# Minibinder Variants Against a Bacterial RES Domain-Containing Protein

The target was a RES domain-containing protein from Bacteria, and the binder was a minibinder of 86 residues.

Target sequence: MRFEGLVYRAHNPQWAWAPLSGEGARRFGGRFNPPGTPALYTALTPLGAIREASPLGRPMQPLTLCAYAVETDALFDATDPAARAAEGLRPADLDCPAWNREMLEGRVPASQALALRLAAAGYAALRVPSFAAGAMPAEDNIVFWAWGPGTPAQVTLIDEDGRLPTRPG

Starting design: SELEEAKKFLGYLIKLVNSIEALKSLRFKKFESIEDYINFLKKNRKKIKKSAKKEAKKNKKKRNAYKNLITFVEFLEEGLDDFPFQ

Predicted complex (target, then binder):
């Protein structure tokens, strides 16, 4: 489906020079990407982005918060009941709280399997509810599997003032 | 819940650390919070990485588990912003 709007990411200031990096998700994997596959995890609200980046049970660490303009025709909206029904999605395909442990045990989490299937079908992005502790209803996230030049999703940093640092050294 | 699953994931990583004989002086018997787990892993990251790399070479059955432990500790050390607990 078509999506035009703002998304947000909060990340470690040491990586603020690379605000569109999917490197952490590529190295470790994420709920919606296996290791080795780059992904960009974003939230539809600034507070949602901060919540996603904050370590559970610890004081919030310093964060850089960025806004990004998004334009794509290739989004799958898993918050839409009709879209879920059409794809036969179960709640466990989205809310897969054990995805980390399942990977460690050598299994493919249901959420990662869903992501691979949607990407193979030509989707560049997935909209899901936030599963973070303390998330409000309608605090959604968008995960991108393609967001660079020449991809079906345009994700553009908003930094008109040039405030972000440049690559060290 | 996400909190409970995060504790189970971190608990599994601690079990891997505790299974390494070279790290017996670091064995931690009790965690009260996710912060306790994270702080333990960060505090001991260098020793954990060194010993886990050695274990990954000699323990074929748990090789991938030790590699994932190393990757997570490196994530904590490098502060990569792309790793959510979602």
């Amino acid at each position: 489906m078509r999506f035009e709007g703002l998304v947000y990411r909060a990340h470690n200031p040491q990586w603020a020079w690379a605000p569109l990096s999917g490197e952490g998700a590529r190295r470790f994997g994420g709920r919606f990407n296996p290791p080795g596959t780059p992904a960009l995890y974003t939230a539809l609200t600034p507070l949602g982005a901060i919540r996603e980046a904050s370590p559970l049970g610890r004081p919030m660490q310093p964060l850089t918060l960025c806004a990004y303009a998004v334009e794509t025709d290739a989004l799958f909206d898993a918050t839409d009941p009709a879209a879920r029904a059409a794809e036969g999605l179960r709640p466990a395909d989205l809310d897969c709280p054990a995805w980390n442990r399942e990977m460690l045990e050598g299994r493919v989490p249901a959420s990662q399997a869903l992501a691979l299937r949607l990407a193979a079908a030509g989707y560049a992005a997935l909209r899901v509810p936030s599963f973070a502790a303390g998330a409000m209803p309608a605090e959604d996230n968008i995960v991108f599997w393609a967001w660079g030049p020449g991809t079906p999703a345009q994700v553009t940093l908003i930094d008109e003032d040039g405030r972000l640092p440049t690559r060290p050294g | 819940s996400e909190l409970e699953e995060a504790k189970k994931f971190l608990g599994y990583l601690i079990k891997l650390v505790n299974s390494i004989e070279a790290l017996k002086s670091l064995r931690f018997k009790k965690f009260e919070s996710i912060e306790d787990y994270i702080n333990f892993l960060k505090k001991n990251r260098k020793k954990i990485k060194k010993s886990a790399k050695k274990e990954a070479k000699k323990n074929k059955k748990k090789r991938n588990a030790y590699k994932n432990l190393i990757t997570f500790v490196e994530f904590l050390e490098e502060g990569l912003d792309d790793f959510p607990f979602q």

Structures and binding outcomes alike are predictions computed from modeled complexes, not measurements.

## Tyr12Lys/Thr71Ile

The candidate carrying Tyr12Lys in helix 1 and Thr71Ile in helix 3 was predicted to strengthen binding relative to the starting design, and it became the reference. The starting design had no reliably modeled complex, so the earlier contacts of Tyr12 and Thr71 cannot be described. In the candidate, Lys12 lay against target Arg101 and Glu105 and formed a salt bridge with Glu105, while Ile71 rested on target Arg27 and Phe28. Opposite charge at position 12 and a greasier side chain at position 71 plausibly helped, but their shares cannot be separated.

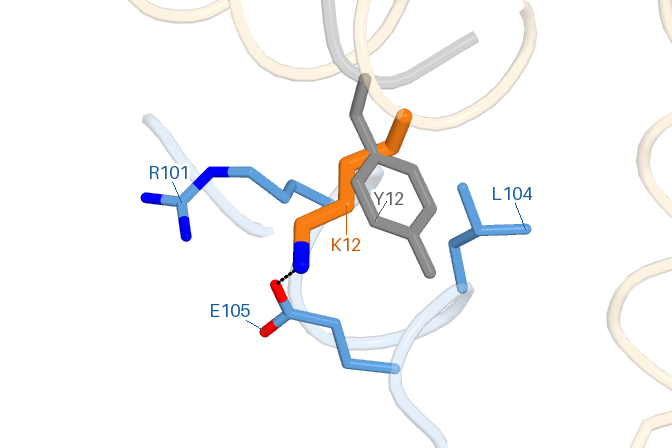
Close-up of Tyr12Lys with target Arg101, Leu104 and Glu105; the old side chain is gray, the new one orange and the target's residues blue. Each close-up shows one of several predicted models, with close polar atoms joined by dashes; the text goes by what most predictions agree on, which may be fewer bonds.

## Phe83Arg/Gln86Lys

Pairing Phe83Arg in helix 4 with Gln86Lys in the C-terminal loop was predicted to leave binding about unchanged, so the reference stayed in place. Phe83 had packed against target Ala53; Arg83 instead reached target Tyr41 but sat near the like-charged Arg9. At position 86, the backbone hydrogen bond to target Trp99 gave way to one with Arg31, and the new lysine side chain hydrogen-bonded to the backbone of target Arg51 and Ser54. Gains and losses may simply have offset each other.

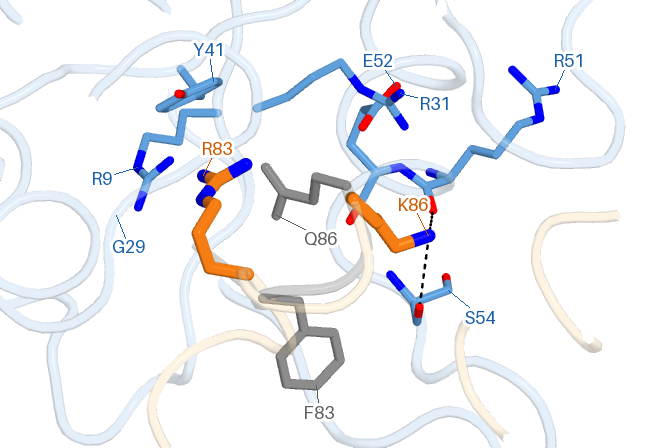
Close-up of Phe83Arg and Gln86Lys with target residues including Arg9, Arg31, Tyr41, Arg51 and Ser54.

## Ile38Leu/Pro84Leu

Ile38Leu in helix 2, combined with Pro84Leu in helix 4, was computed to be favorable, and this candidate became the new reference. Leu38 kept the packing of Ile38 on target Arg58. Leu84 kept the backbone hydrogen bond to target Asn100 but lost proline's contact with Phe28. Elsewhere, binder Glu2 gained a salt bridge with target Arg31, and binder Asp81 gained one with Arg58. These added charge pairs may account for some of the improvement, though the contacts do not show which mutation was responsible.

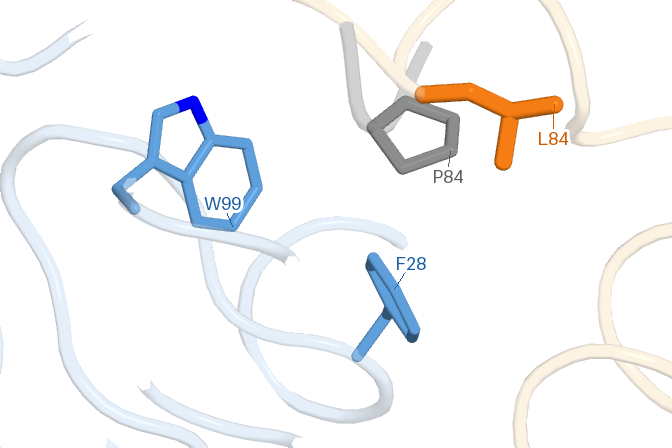
Close-up of Pro84Leu with target Phe28 and Trp99.

## Lys8Asp/Leu13Ile

The helix 1 candidate Lys8Asp/Leu13Ile was predicted to weaken binding greatly, and the reference was retained. In the reference, Lys8 sat near target Arg101, a like-charged neighbor, and Leu13 packed on target Leu104. The candidate gave no reliable complex from which to read new contacts. On charge alone, Asp8 should have suited Arg101 better than lysine did, so the contacts do not explain the result, nor do they show which mutation caused it.

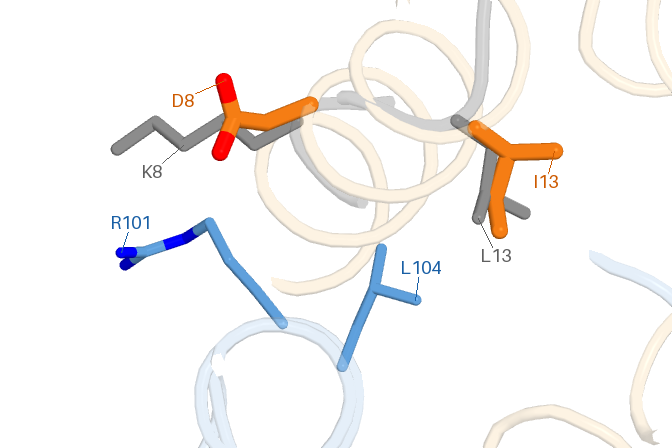
Close-up of Lys8Asp and Leu13Ile with target Arg101 and Leu104.

## Glu35Arg/Phe85Glu

Joining Glu35Arg in helix 2 to Phe85Glu in the C-terminal loop was computed to be strongly unfavorable, leaving the reference as it was. Glu35 had rested against target Arg58, and Phe85 had packed on target Leu56. No dependable pose was obtained for the candidate. One likely reason is charge: arginine at position 35 would face another arginine, while glutamate at position 85 would replace a hydrophobic partner of Leu56. The pair does not reveal which change mattered more.

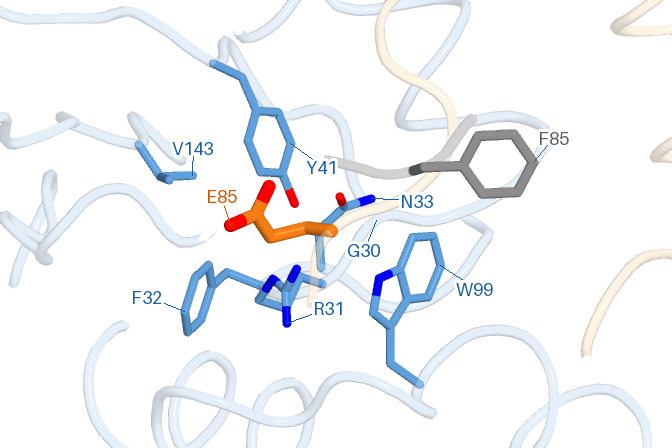
Close-up of Phe85Glu, with the variant laid onto the earlier design's pose, near target Arg31, Phe32, Tyr41 and Trp99.

## Leu16Phe

Leu16Phe, a single mutation in helix 1, was predicted to weaken binding by a large margin, and the reference was kept. Leu16 had no lasting contact with the target, and the candidate's complex could not be modeled with confidence. The interface contacts therefore offer no direct explanation. Phenylalanine is bulkier than leucine, so it may have been poorly accommodated within the binder itself, but this remains an inference.

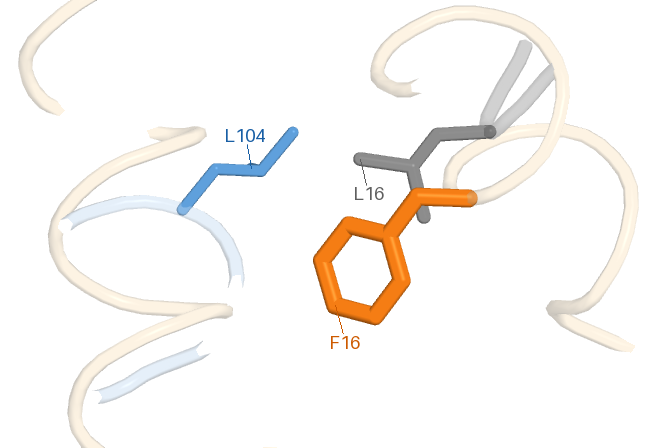
Close-up of Leu16Phe with target Leu104.

## Glu35Lys

Glu35Lys in helix 2 was computed to be unfavorable, and the reference did not change. Both glutamate and lysine packed against target Arg58, so contact as such was preserved. What changed was the charge: a negative side chain that could attract Arg58 became a positive one expected to repel it. As the only mutation in this candidate, it isolates the cost of reversing charge at position 35.

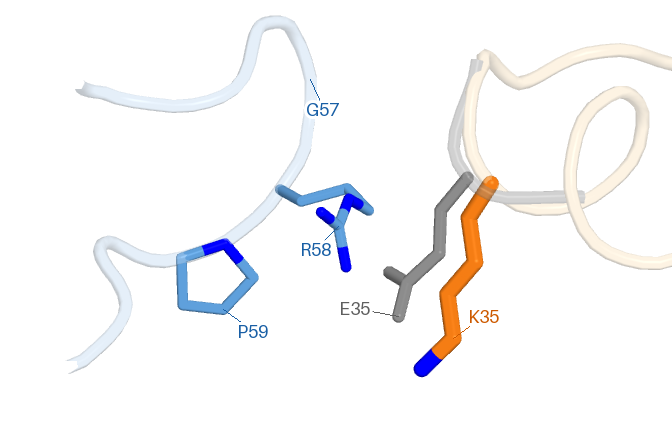
Close-up of Glu35Lys with target Gly57, Arg58 and Pro59.

## Glu5Tyr

Glu5Tyr in helix 1 was predicted to weaken binding greatly, so the reference carried on unchanged. Glu5 had packed on target Pro97 and Ala98 and formed a salt bridge with target Arg101. The candidate had no trustworthy pose, so any contacts of Tyr5 are unknown. Tyrosine is normally uncharged and cannot replace glutamate's salt bridge, which is a probable reason for the loss.

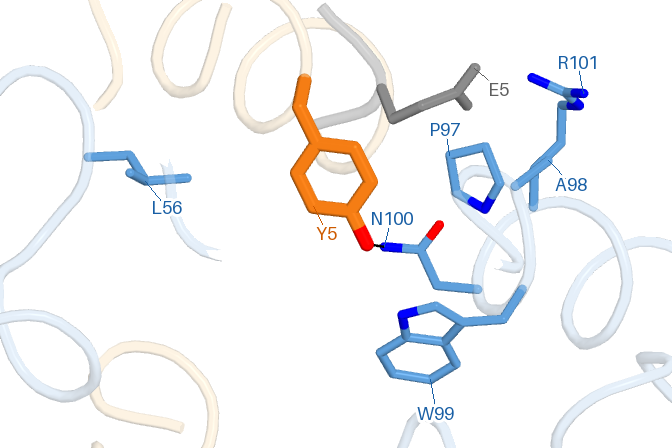
Close-up of Glu5Tyr with target residues including Pro97, Ala98, Asn100 and Arg101.

## Ile71Thr/Leu80Glu

The candidate with Ile71Thr in helix 3 and Leu80Glu in helix 4 was computed to be strongly unfavorable, and the reference was retained. The first mutation restored the residue of the starting design. In the reference, Ile71 packed on target Phe28 and Leu80 on target Trp15; the candidate yielded no confident complex. Both replacements are more polar than the residues they displaced, which probably suits these aromatic neighbors less well. Their separate effects are unresolved.

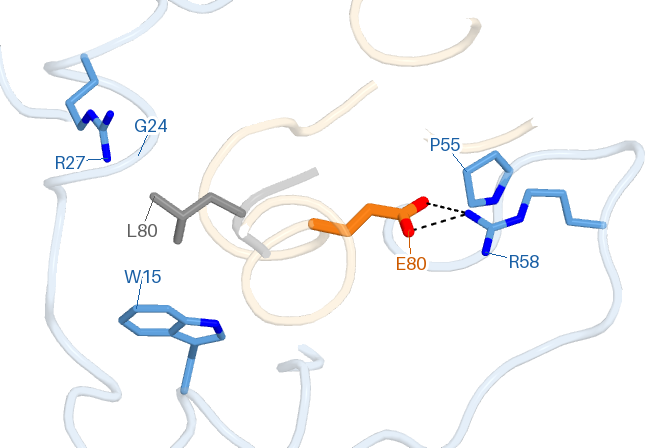
Close-up of Leu80Glu with target Trp15, Gly24, Arg27, Pro55 and Arg58.

## Asn68Arg

Asn68Arg in helix 3 was predicted to strengthen binding by a large margin, and it was carried forward as the new reference. The side chain of Asn68 had hydrogen-bonded to the backbone of target Met103. Arg68 instead hydrogen-bonded to the backbone of target Phe28 and packed on Phe28, Met103 and Leu104. Arginine's longer side chain probably allowed this wider contact while keeping a polar end. Elsewhere, binder Asn64 gained a hydrogen bond to the backbone of Met103, and binder Asp82 gained a salt bridge with target Arg9.

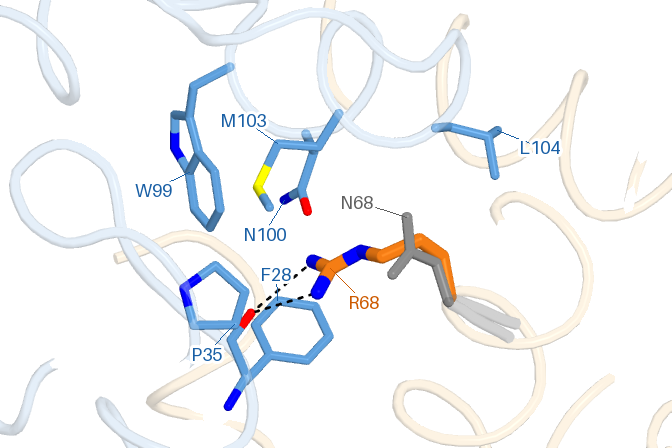
Close-up of Asn68Arg with target Phe28, Pro35, Met103 and Leu104 among the residues drawn.

## Arg68Tyr/Phe75Leu

Placing Arg68Tyr and Phe75Leu together in helix 3 was predicted to weaken binding, and the reference stayed the same. Tyr68 still touched target Met103 and Leu104 and added Pro35, but it lost arginine's packing on Phe28 and its hydrogen bond to that residue's backbone. Leu75 kept contact with target Gly24 and Arg27 but not Phe28. Reduced engagement of Phe28 by both side chains may explain the decline, although neither mutation was isolated.

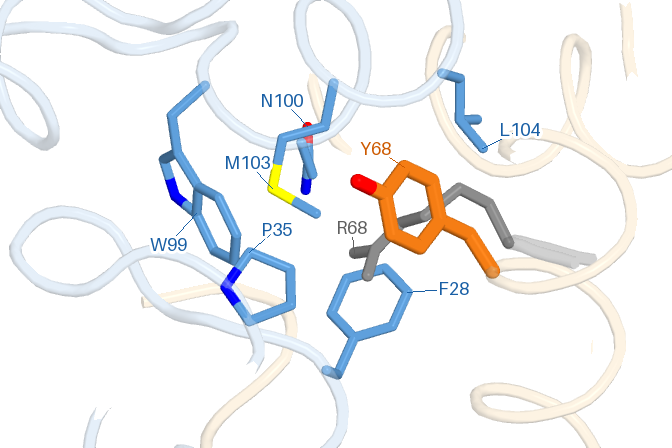
Close-up of Arg68Tyr with target Phe28, Pro35, Met103 and Leu104 among the residues drawn.

## Ala65Pro/Phe75Leu

Ala65Pro with Phe75Leu, both in helix 3, was computed to be strongly unfavorable, so the reference held. Residue 65 made only marginal contact with target Leu104 before and after the change. Leu75 retained packing on target Arg27 and Phe28 while losing Gly24. These local differences look small beside the outcome. Proline generally fits poorly within a helix, so disruption of helix 3 is a plausible cause, but the paired mutations prevent a firm assignment.

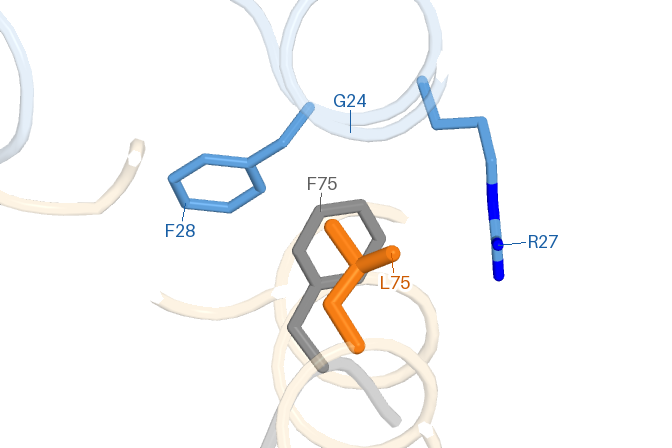
Close-up of Phe75Leu with target Gly24, Arg27 and Phe28.

## Asn64Gln

Asn64Gln in helix 3 was predicted to make little difference to binding, and the reference was left in place. The side chain of Asn64 had hydrogen-bonded to the backbone of target Met103 and Leu104, whereas Gln64 made no lasting contact. The two residues share the same polar group but differ in length. Since the outcome barely moved, those hydrogen bonds probably contributed little to the predicted strength.

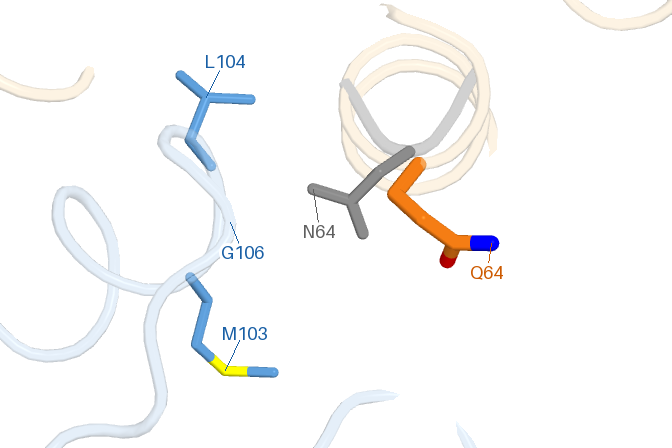
Close-up of Asn64Gln with target Met103, Leu104 and Gly106.

## Glu2Ser/Phe85Met

Glu2Ser in helix 1 and Phe85Met in the C-terminal loop were together predicted to weaken binding greatly, and the reference was unchanged. Glu2 had formed a salt bridge with target Arg31 and packed on Pro97, despite lying near the like-charged Asp95. Ser2 instead touched target Leu56 and hydrogen-bonded to the backbone of Phe131. Met85 still packed on Leu56, as phenylalanine had. Loss of the charge pair with Arg31 is one possible reason, but the mutations were not tested separately.

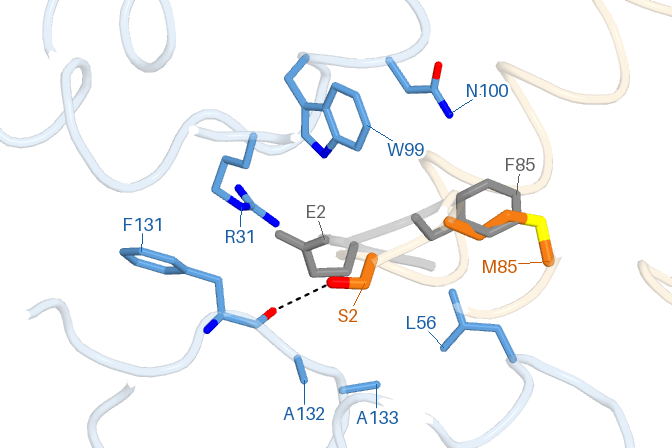
Close-up of Glu2Ser and Phe85Met with target residues including Arg31, Leu56 and Phe131.

## Lys12Arg/Phe83Asp

Lys12Arg in helix 1, joined with Phe83Asp in helix 4, was computed to be roughly neutral, and the reference was retained. Arg12 preserved the salt bridge with target Glu105 but no longer packed on Arg101 or Leu104. Phe83 had packed on target Arg9, Gly24 and Ala25; Asp83 exchanged this for a salt bridge with Arg9, while neighboring Asp82 lost its own. Preserved charge pairing at both places may have balanced the lost packing.

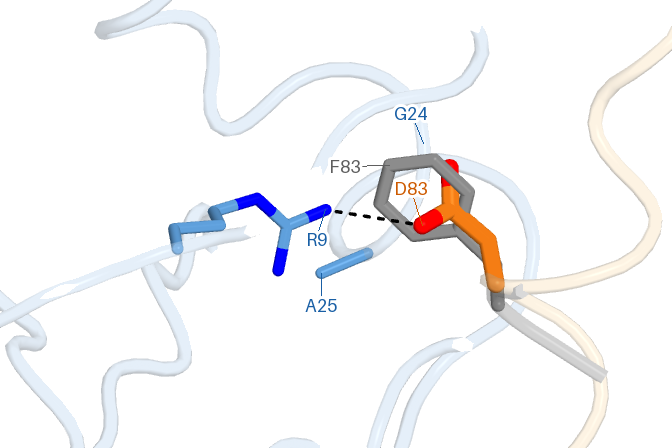
Close-up of Phe83Asp with target Arg9, Gly24 and Ala25.

## Glu78Ala/Gly79Ser

Changing Glu78Ala at the end of helix 3 and Gly79Ser in the following loop was predicted to weaken binding greatly, leaving the reference in place. Glu78 had formed a salt bridge with target Arg27 and a backbone hydrogen bond to Trp15. Gly79 had supplied a backbone hydrogen bond to target Asn12. No reliable pose was available for the candidate. Alanine cannot form the Arg27 salt bridge, which may be part of the cause; the role of Ser79 is unresolved.

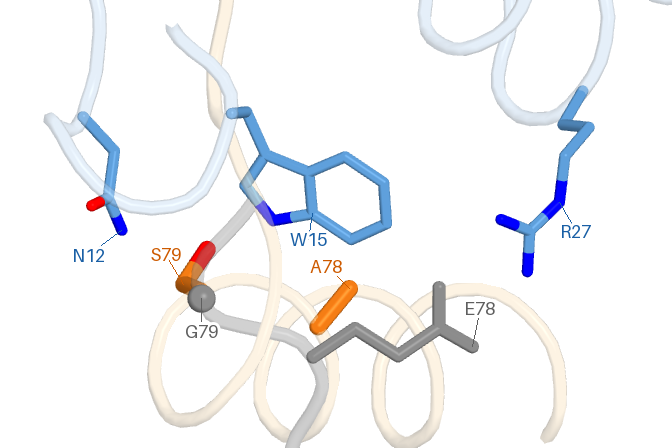
Close-up of Glu78Ala and Gly79Ser, with the variant laid onto the earlier design's pose, near target Asn12, Trp15 and Arg27.

## Phe72Trp/Phe83His

The candidate combining Phe72Trp in helix 3 and Phe83His in helix 4 was computed to be strongly unfavorable, and the reference persisted. Trp72 still packed on target Phe28, as phenylalanine had. His83 gained a hydrogen bond to target Arg9 but gave up packing on Arg9, Gly24 and Ala25. The contacts do not clearly explain so large a loss. Tryptophan's greater bulk may have fitted poorly at position 72, but the pair leaves this uncertain.

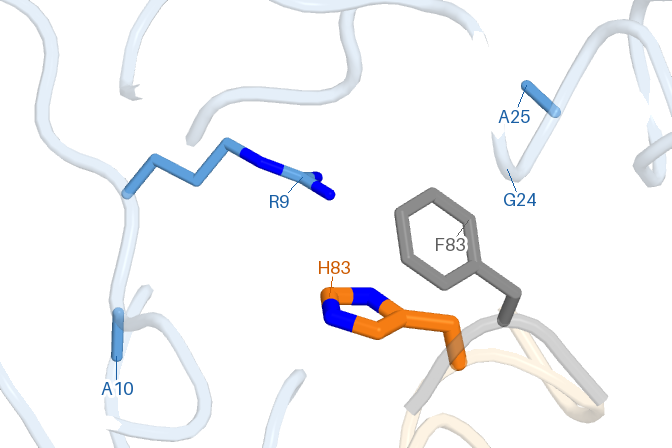
Close-up of Phe83His with target Arg9, Ala10, Gly24 and Ala25.

## Arg68Trp/Leu84Phe

Arg68Trp in helix 3 together with Leu84Phe in helix 4 was predicted to weaken binding by a large margin, and the reference remained in force. Trp68 packed on target Phe28, Pro35, Met103 and Leu104, but its side chain hydrogen-bonded to the backbone of Met103 rather than Phe28. Phe84 touched target Gly24, losing leucine's packing on Phe28 and backbone hydrogen bond to Asn100. The larger aromatic side chains may have been harder to fit, though their effects cannot be separated.

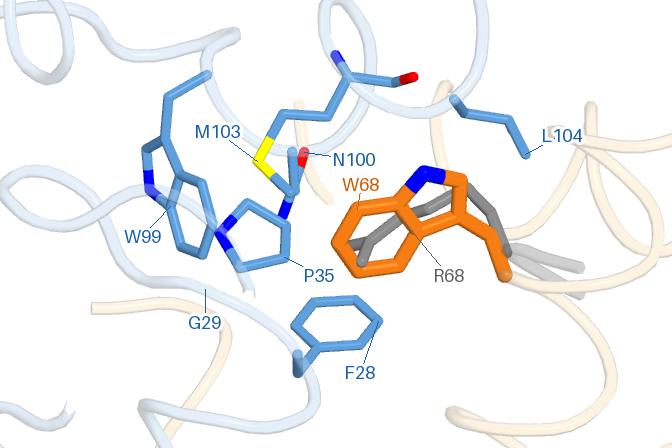
Close-up of Arg68Trp with target Phe28, Pro35, Met103 and Leu104 among the residues drawn.

## Final Design

The best design overall was the candidate reached with Asn68Arg. It carried Tyr12Lys, Ile38Leu, Asn68Arg, Thr71Ile and Pro84Leu, and was predicted to bind far more strongly than the starting design.

Final design: SELEEAKKFLGKLIKLVNSIEALKSLRFKKFESIEDYLNFLKKNRKKIKKSAKKEAKKNKKKRNAYKRLIIFVEFLEEGLDDFLFQ

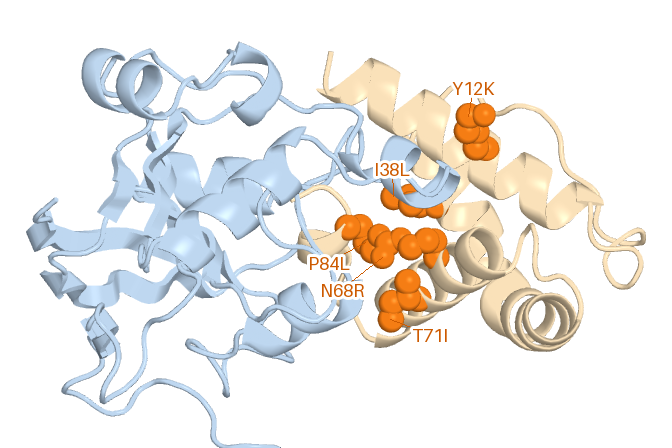
The whole final complex, with the target pale blue, the binder pale orange and the side chains that differ from the start shown as orange spheres.

## What This Target Favors in a Binder

The predictions favor a long, positively charged side chain at binder position 68, where arginine combined packing on target Phe28, Met103 and Leu104 with a hydrogen bond to the backbone of Phe28. Asparagine was clearly weaker there. Tyrosine and tryptophan also appeared in weaker candidates, but always beside another mutation.

Charge matching matters along helices 1 and 2. Glutamate is favored at position 5, near target Arg101, and at position 35, near Arg58; single mutations to tyrosine and lysine, respectively, were unfavorable. A positive residue suits position 12, opposite Glu105, where lysine and arginine both kept the salt bridge. Glu2 and Glu78 also pair with target arginines, although their replacements were tested only in combination.

The hydrophobic face should be kept around target Phe28, Trp15 and Leu56. Ile71, Phe72, Phe75 and Leu84 meet Phe28, Leu80 meets Trp15, and Phe85 meets Leu56. Polar, charged or resized replacements at these positions appeared in weaker candidates, but none was isolated. Leu16 is also best kept, despite lacking a lasting target contact.

Positions 64 and 83 look more permissive: glutamine was tolerated at 64, and arginine or aspartate at 83 in neutral pairs. The main things to avoid are positive charge facing Arg58, loss of Glu5, and added bulk at position 16. Proline within helix 3 is a further, less certain risk.